The target is a BadF/BadG/BcrA/BcrD ATPase family protein from Nonomuraea, or possibly one domain of it. Its sequence is: MRLVLGVDAGGTSSRAALFTVEGSLVRRGHAGGANPGALGLEAAAANLTTAVLEALDGISLSQVSGVVAGLAGNPALCAALTDRVFRDILPVRRERGRDVLPGISVST

The site spans helical surface and adjoining loops, with both nonpolar and charged side chains. The binder is a nanobody, and its starting sequence is: DVQLQASGGGSVQAGGSLRLSCVASQNNFNLEMSGWYRQVPGSQRERVALIKLEYKVYAGSVEGRFTISRDNAKNSIYLQMNNLKPEDSAVYYCRANGDSNYWGQGTQVTVSS

Predicted structure:
């Protein structure tokens, strides 16, 4: 089964939802805000990771084929947040001798 | 195949502590996303704690009292349970999420007043 993780994280809350590629909801997670400029990177990453881990409870991580994330805040800080949270949760693939994260799409 | 074995349960008075252990059967098994669950008779199994790397998530009823940890060298996760209450009495189970959904046999925790 192929799954996609959707993330919506703002200044006051983080929400994660796991869907099949056909669009059926599998599981949700939520936590406090994750704007890294407002909270600092450590606190934002802790909150966003909490929401993500709740959405992935009981899921084989190899089934997660992509992440779509909407993050509030400065783009450079959101890129750092994304790397902090998703690099360690999603499997790193090697292509042509480089580490490649699964398809992560982030908008700010 | 990987087998998970939970241990460390027992009887304790309220306010006491217990430490649960869950050991994977292979020496080098990495528990990437793992957790502890509990079940009382007649109810569904409920999530108590999850861990991935340094990140930890707790049920609200145990936050501040329970601590999940992992020792990759021993292929183990642990649940330190402090300030135990009678409502914490249950069979506790561990689970690994990765590419396998193995459940260990449970360990009984009984907390008396």
């Amino acid at each position: 089964m192929r799954l996609v993780l959707g993330v919506d994280a703002g200044g006051t809350s983080s929400r994660a939802a796991l869907f099949t590629v056909e669009g059926s909801l599998v599981r949700r997670g939520h936590a406090g805000g994750a704007n890294p400029g407002a909270l600092g990177l450590e606190a934002a990453a802790a909150n966003l990771t909490t929401a993500v881990l709740e959405a992935l409870d009981g899921i084989s991580l190899s089934q997660v084929s992509g992440v779509v994330a909407g993050l509030a805040g400065n783009p450079a800080l959101c890129a750092a947040l994304t790397d902090r949270v998703f690099r360690d949760i999603l499997p790193v693939r090697r292509e042509r001798g480089r580490d490649v994260l699964p398809g992560i799409s982030v908008s700010t | 195949d990987v087998q998970l074995q939970a241990s460390g349960g027992g009887s304790v008075q309220a306010g006491g502590s217990l430490r649960l252990s869950c050991v994977a059967s292979q020496n080098n098994f990495n528990l990437e996303m793992s957790g502890w669950y509990r079940q009382v008779p007649g109810s569904q199994r409920e999530r108590v704690a999850l861990i991935k790397l340094e990140y930890k998530v707790y049920a609200g009823s145990v936050e501040g009292r329970f601590t999940i940890s992992r020792d990759n060298a021993k292929n183990s996760i642990y649940l330190q349970m402090n300030n135990l209450k009678p409502e914490d009495s249950a069979v506790y189970y561990c689970r690994a999420n990765g590419d396998s959904n193995y459940w260990g046999q449970g360990t009984q925790v009984t907390v008396s007043s």

Residues are numbered sequentially along each chain, not by an antibody scheme. All structures are computed, and every effect on binding comes from a calculated interface score rather than an experiment. The starting design, which has no reliable predicted pose, is the current lead.

## Round 1: K52H

The replacement K52H, in CDR2, is superior by the score. With lysine the binder could not be placed reliably, whereas H52 rests against the target's T49 and L53. A compact, largely neutral ring plausibly suits this helical surface better than a flexible, charged chain. The variant becomes the current lead.

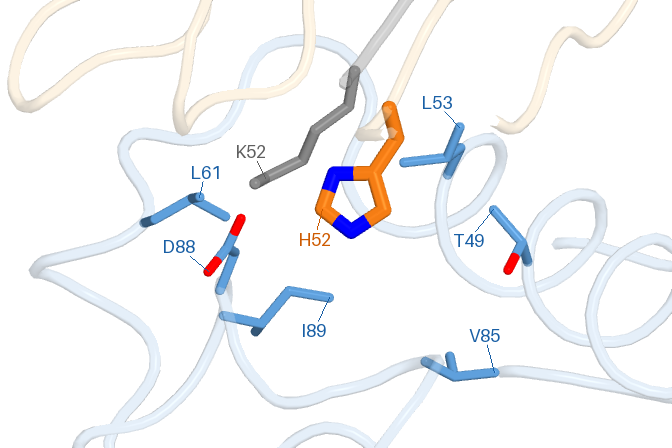
K52H near target T49, L53 and I89, with the old side chain gray, the new one orange and target residues blue. Dashes in these pictures mark polar contacts in a single prediction; some don't hold up in repeat predictions, and the text doesn't count them.

## Round 2: Y55S

Y55S, also in CDR2, is inferior by the score. Tyrosine packs against target T49. In a shifted pose, serine touches target L53 and D57 and hydrogen-bonds to that leucine's backbone, while binder M33 reaches target D88. These gains apparently do not make up for the lost ring.

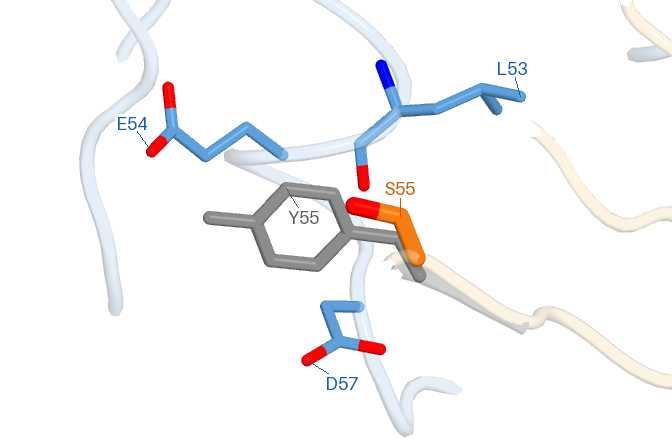
Y55S near target L53, E54 and D57, with the old binder superimposed on the new pose.

## Round 3: Y55P

The score rates Y55P far inferior. No dependable pose remains to succeed the one with tyrosine against target T49. Proline removes the ring and restricts the backbone, either of which could unsettle CDR2.

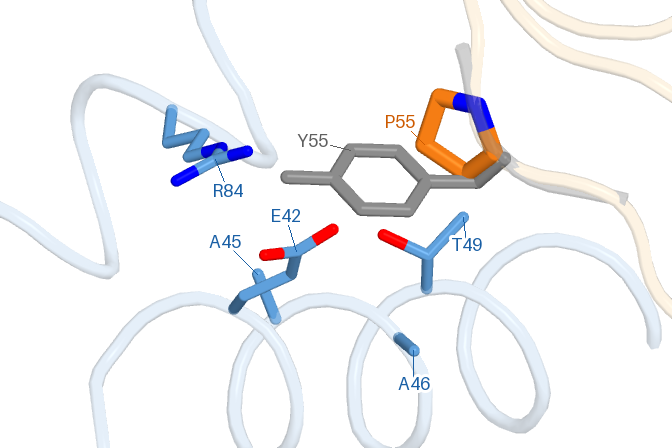
Y55P overlaid on the earlier pose, near target A46, T49 and R84.

## Round 4: D99Y

In CDR3, D99Y is far inferior by the score. Aspartate only grazes target S60 and S62, yet with tyrosine the pose becomes uncertain. Such marginal contacts do not explain so large a loss.

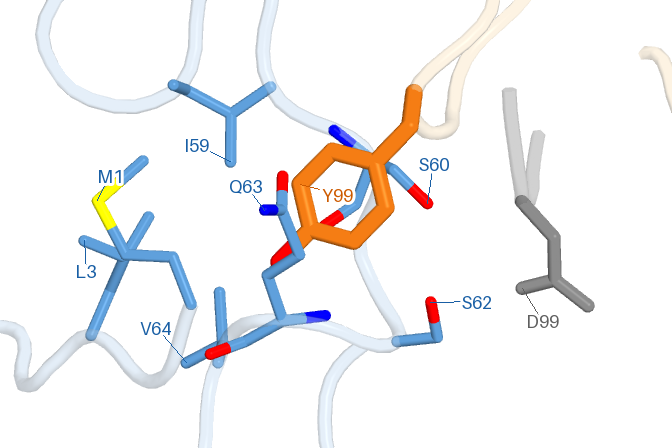
D99Y overlaid on the earlier pose, near target I59, S60 and S62.

## Round 5: Y55T

Y55T proves far inferior by the score. The binder has no reliable placement once threonine displaces the tyrosine lying on target T49. Serine, proline and threonine all lack a broad aromatic face, which suggests that this face matters.

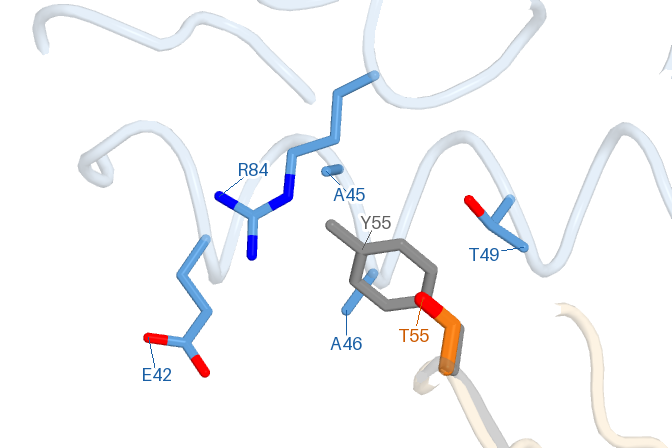
Y55T overlaid on the earlier pose, near target A46, T49 and R84.

## Round 6: M33W

By the score, the CDR1 replacement M33W is inferior. Methionine packs against target L56, while tryptophan leaves the pose unresolved. Both are hydrophobic, but a large, rigid ring may not fit where a flexible chain does.

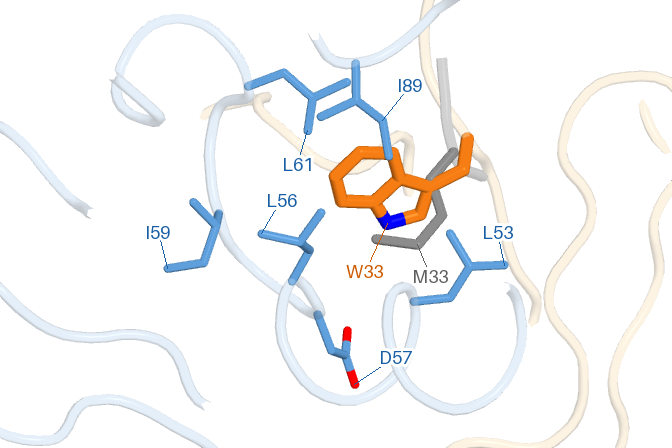
M33W overlaid on the earlier pose, near target L53, L56 and L61.

## Round 7: L53N

L53N, in the binder's CDR2, is inferior by the score. The leucine lies against target D88, and the asparagine variant has no trustworthy pose. A short amide may offer too little aliphatic surface or reach to keep that contact.

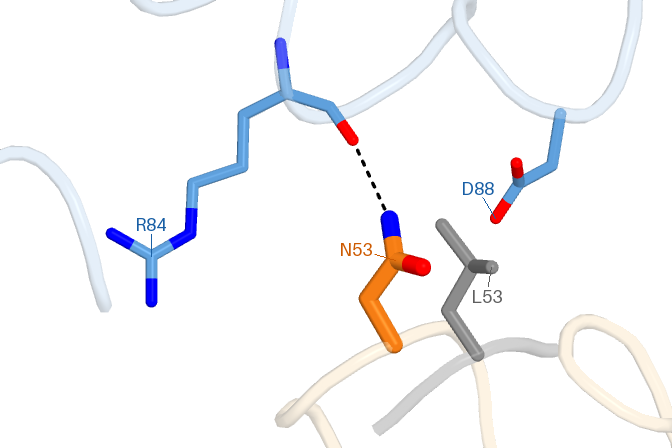
Binder L53N near target R84 and D88.

## Round 8: H52L

H52L is far inferior to the current lead by the score. Histidine's packing on target T49 and L53 gives way to an uncertain pose. Hydrophobicity alone seems insufficient here, and the ring's shape or polar nitrogens may be needed.

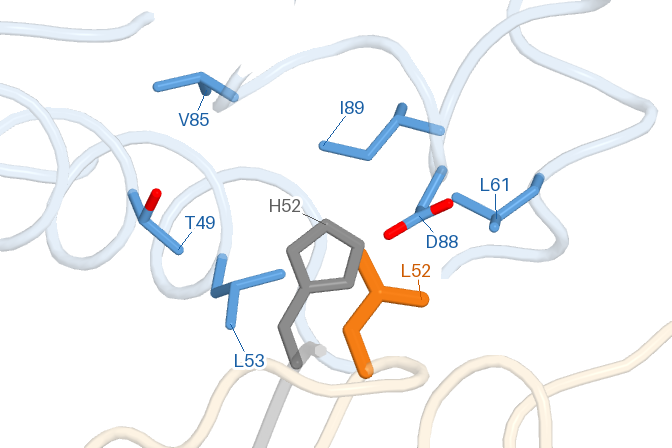
H52L near target T49, L53 and I89.

## Round 9: L31F

The score finds L31F, in CDR1, inferior. Leucine has no consistent contact with the target, but phenylalanine still costs the design its reliable pose. The contacts offer no explanation.

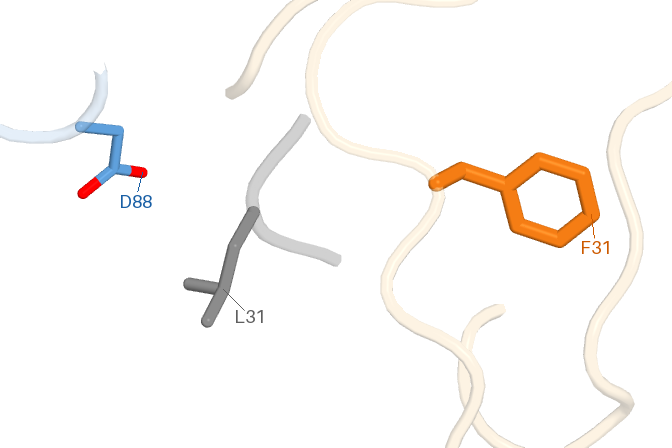
L31F overlaid on the earlier pose, near target D88.

## Round 10: H52W

With H52W, the design is far inferior by the score. Tryptophan keeps an aromatic ring, yet the binder can no longer be placed with confidence. The space histidine occupies beside target T49 and L53 may be too small for it.

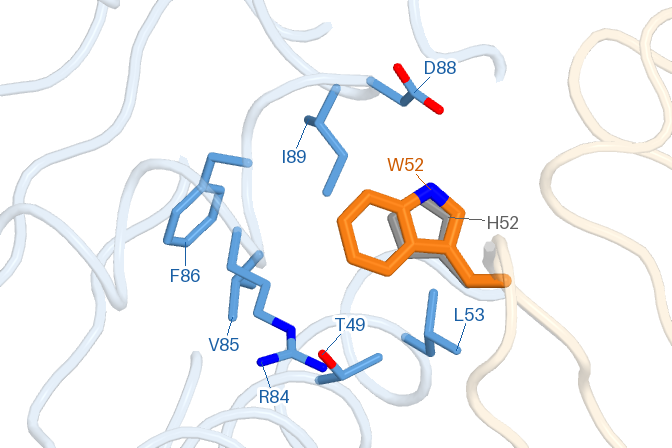
H52W overlaid on the earlier pose, near target T49, L53 and I89.

## Round 11: E32R

E32R, a charge reversal in CDR1, is inferior by the score. Glutamate makes no persistent target contact at this stage, and arginine yields no dependable pose. No lost contact accounts for the result.

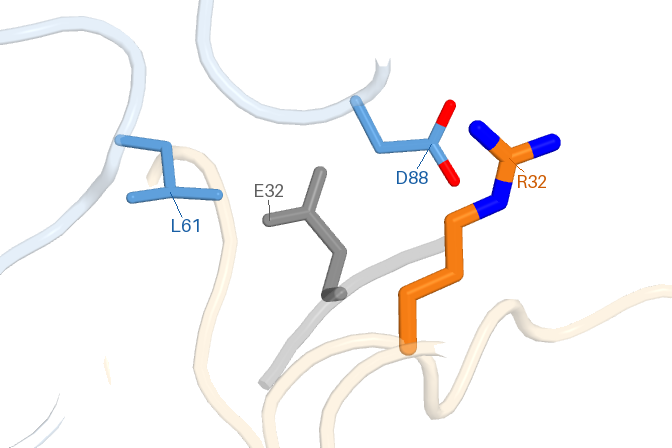
E32R overlaid on the earlier pose, near target L61 and D88.

## Round 12: N97V

In CDR3, N97V is far superior by the score. Asparagine only brushes the target from L56 to I59, whereas valine packs against G58 and S60. The pose shifts: binder E32 hydrogen-bonds to the backbone of target L61, and framework R47 bonds to the backbone of target E54 and packs on D57.

Glycine leaves the target's backbone exposed, and a compact nonpolar side chain can plausibly settle against it, drawing other residues into contact. The current lead now carries K52H and N97V.

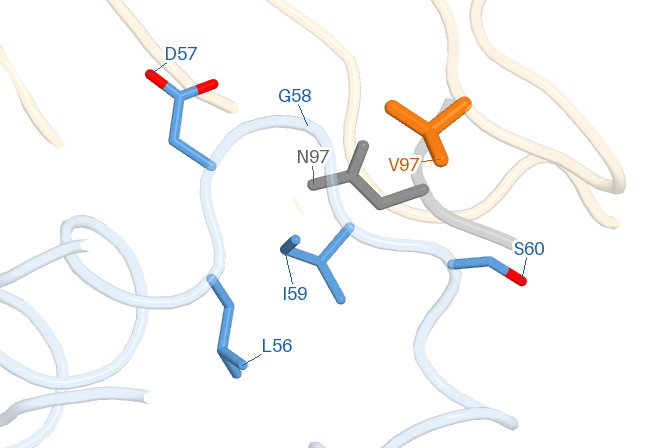
N97V near target D57, G58 and S60.

## Round 13: N101L

N101L, also in CDR3, is far inferior by the score. Asparagine hydrogen-bonds to the backbone of target G58. Leucine's side chain cannot do so, and in a different pose it makes no steady target contact. The amide probably helps position CDR3 on this loop.

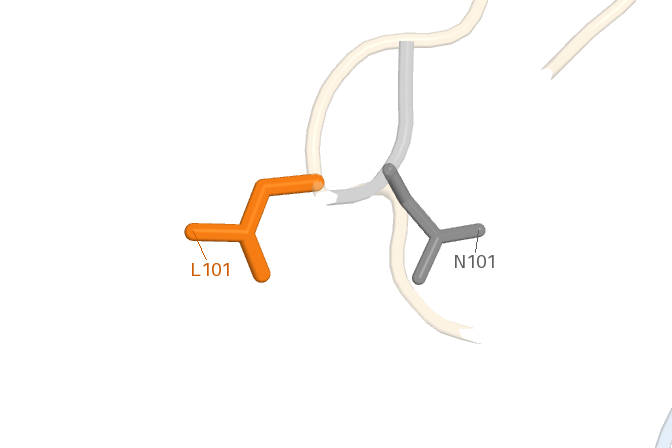
N101L with the old binder superimposed on the new pose and no target residue close enough to draw.

## Round 14: V57Y

The score judges V57Y, in CDR2, far inferior. Valine fits against T50, L53 and E54 of the target helix, but tyrosine gives no reliable pose. The larger side chain probably crowds a close fit.

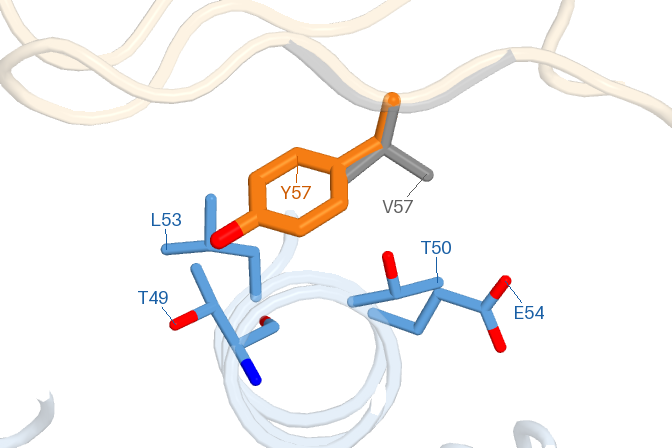
V57Y overlaid on the earlier pose, near target T50, L53 and E54.

## Round 15: R95K

R95K keeps a positive charge in CDR3 and is inferior by the score. Lysine retains the salt bridge to target D57 but not arginine's packing on G58. The pose shifts, and binder H52 loses its packing on target I89. Arginine's flat guanidinium group thus appears to supply shape as well as charge.

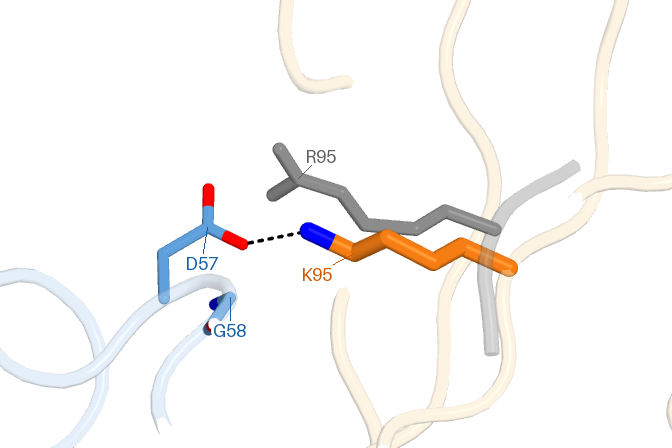
R95K near target D57 and G58.

## Round 16: M33S

By the score, M33S is inferior. Methionine now packs on target L53 and L56, while serine, in a different pose, has no lasting contact. Together with M33W, this suggests a need for nonpolar reach without excess bulk.

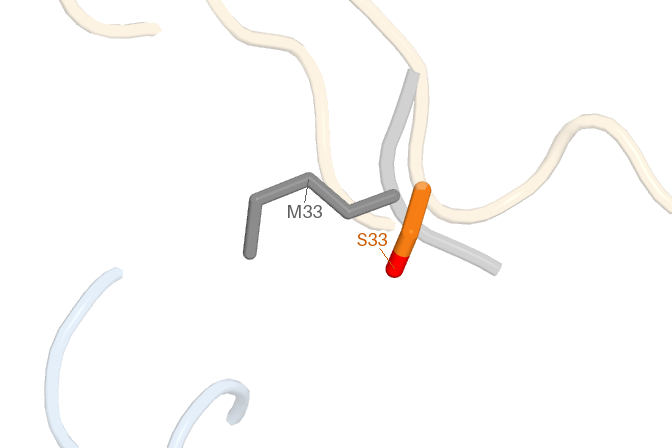
M33S with the old binder superimposed on the new pose and no target residue close enough to draw.

## Round 17: H52S

H52S comes out far inferior by the score. In the current lead, histidine packs against target L53, L61 and I89 and hydrogen-bonds to the I89 backbone. Serine leaves the pose uncertain. Of the residues tried here, histidine alone seems to combine a suitable size with hydrogen bonding.

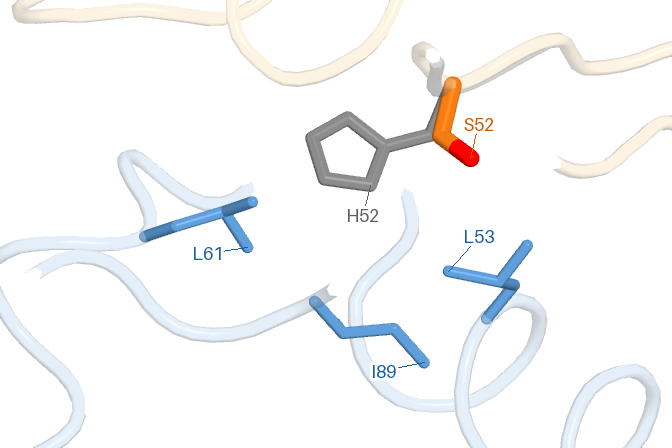
H52S overlaid on the earlier pose, near target L53, L61 and I89.

## Round 18: L50R

The CDR2 replacement L50R is far inferior by the score. Leucine packs against target D57, and although arginine could in principle pair with that acid, no reliable pose emerges. Binder R47 and R95 already lie beside it, so another arginine may bring crowding and repulsion.

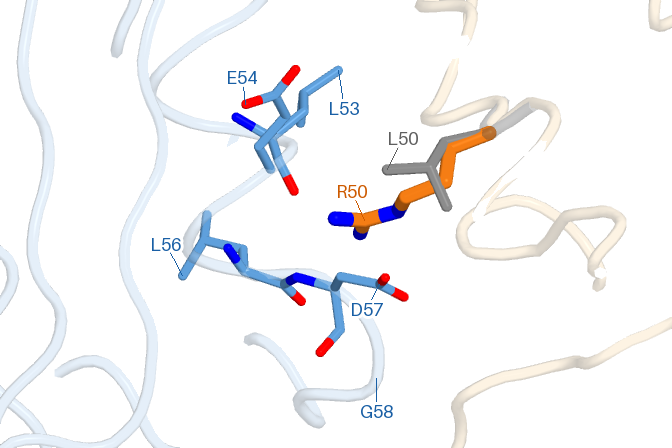
L50R overlaid on the earlier pose, near target E54, L56 and D57.

## Round 19: L53K

L53K, in the binder's CDR2, is superior by the score. Leucine by now only skims target D88, whereas lysine hydrogen-bonds to its backbone. Lysine's length may provide the reach that asparagine lacked, although that variant was tested on an earlier lead.

Binder M33 gains packing on target D57, H52 on L90 and Y55 on A46. Meanwhile, binder R47 loses its bond to the target's E54 backbone and its packing on D57, and H52 leaves target L61. The benefit may therefore extend beyond the new hydrogen bond. The variant becomes the current lead.

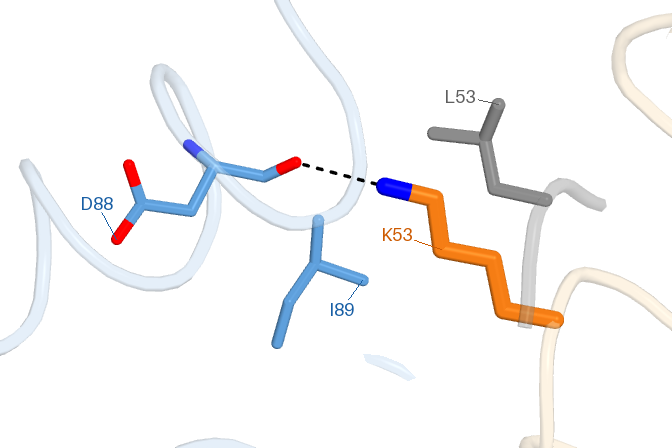
Binder L53K near target D88 and I89.

## What the predictions favor

The best design carries K52H, L53K and N97V. It is far superior to the start by the score, and its interface is predicted with confidence. Its sequence is: DVQLQASGGGSVQAGGSLRLSCVASQNNFNLEMSGWYRQVPGSQRERVALIHKEYKVYAGSVEGRFTISRDNAKNSIYLQMNNLKPEDSAVYYCRAVGDSNYWGQGTQVTVSS

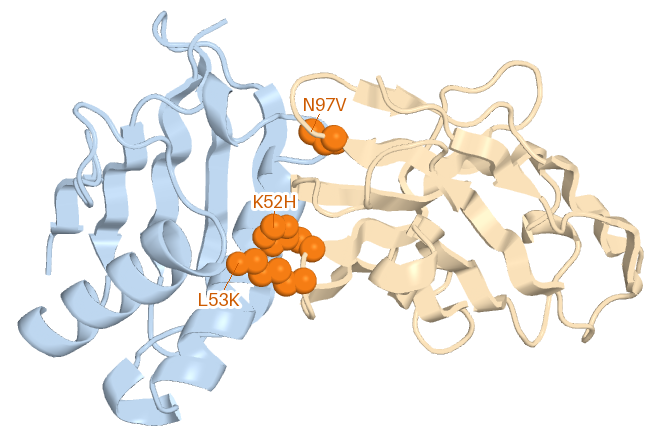
The final complex, with the target pale blue, the binder pale orange and side chains that differ from the start as orange spheres.

On the target's helical surface, the predictions favor side chains of well-matched size. Binder H52 packs on target L53 and L90 and bonds to the I89 backbone, while the long, polar K53 bonds to the D88 backbone. Aromatic Y55 covers target A46, T49 and I89. Small V57 fits against target T50, L53 and E54, and flexible M33 meets target L53, L56 and D57.

In the target loop, D57 forms salt bridges with binder R47 and R95, a hydrogen bond with Y37 and a packing contact with L50. Compact, nonpolar V97 lies on target G58 and S60, and the polar N101 bonds to the G58 backbone. Binder E32 hydrogen-bonds to target S60 and the L61 backbone. Framework Y37 and R47 were never varied, so their importance rests on modelled contacts alone.

The predictions disfavor bulky aromatics at binder positions 31, 33, 52, 57 and 99, small residues at 33, 52 and 55, and asparagine at 53. They also argue against leucine at 52 or 101, arginine at 32 or 50, and lysine at 52 or 95. This target appears to reward close packing and hydrogen bonds to its backbone more than added bulk or charge alone.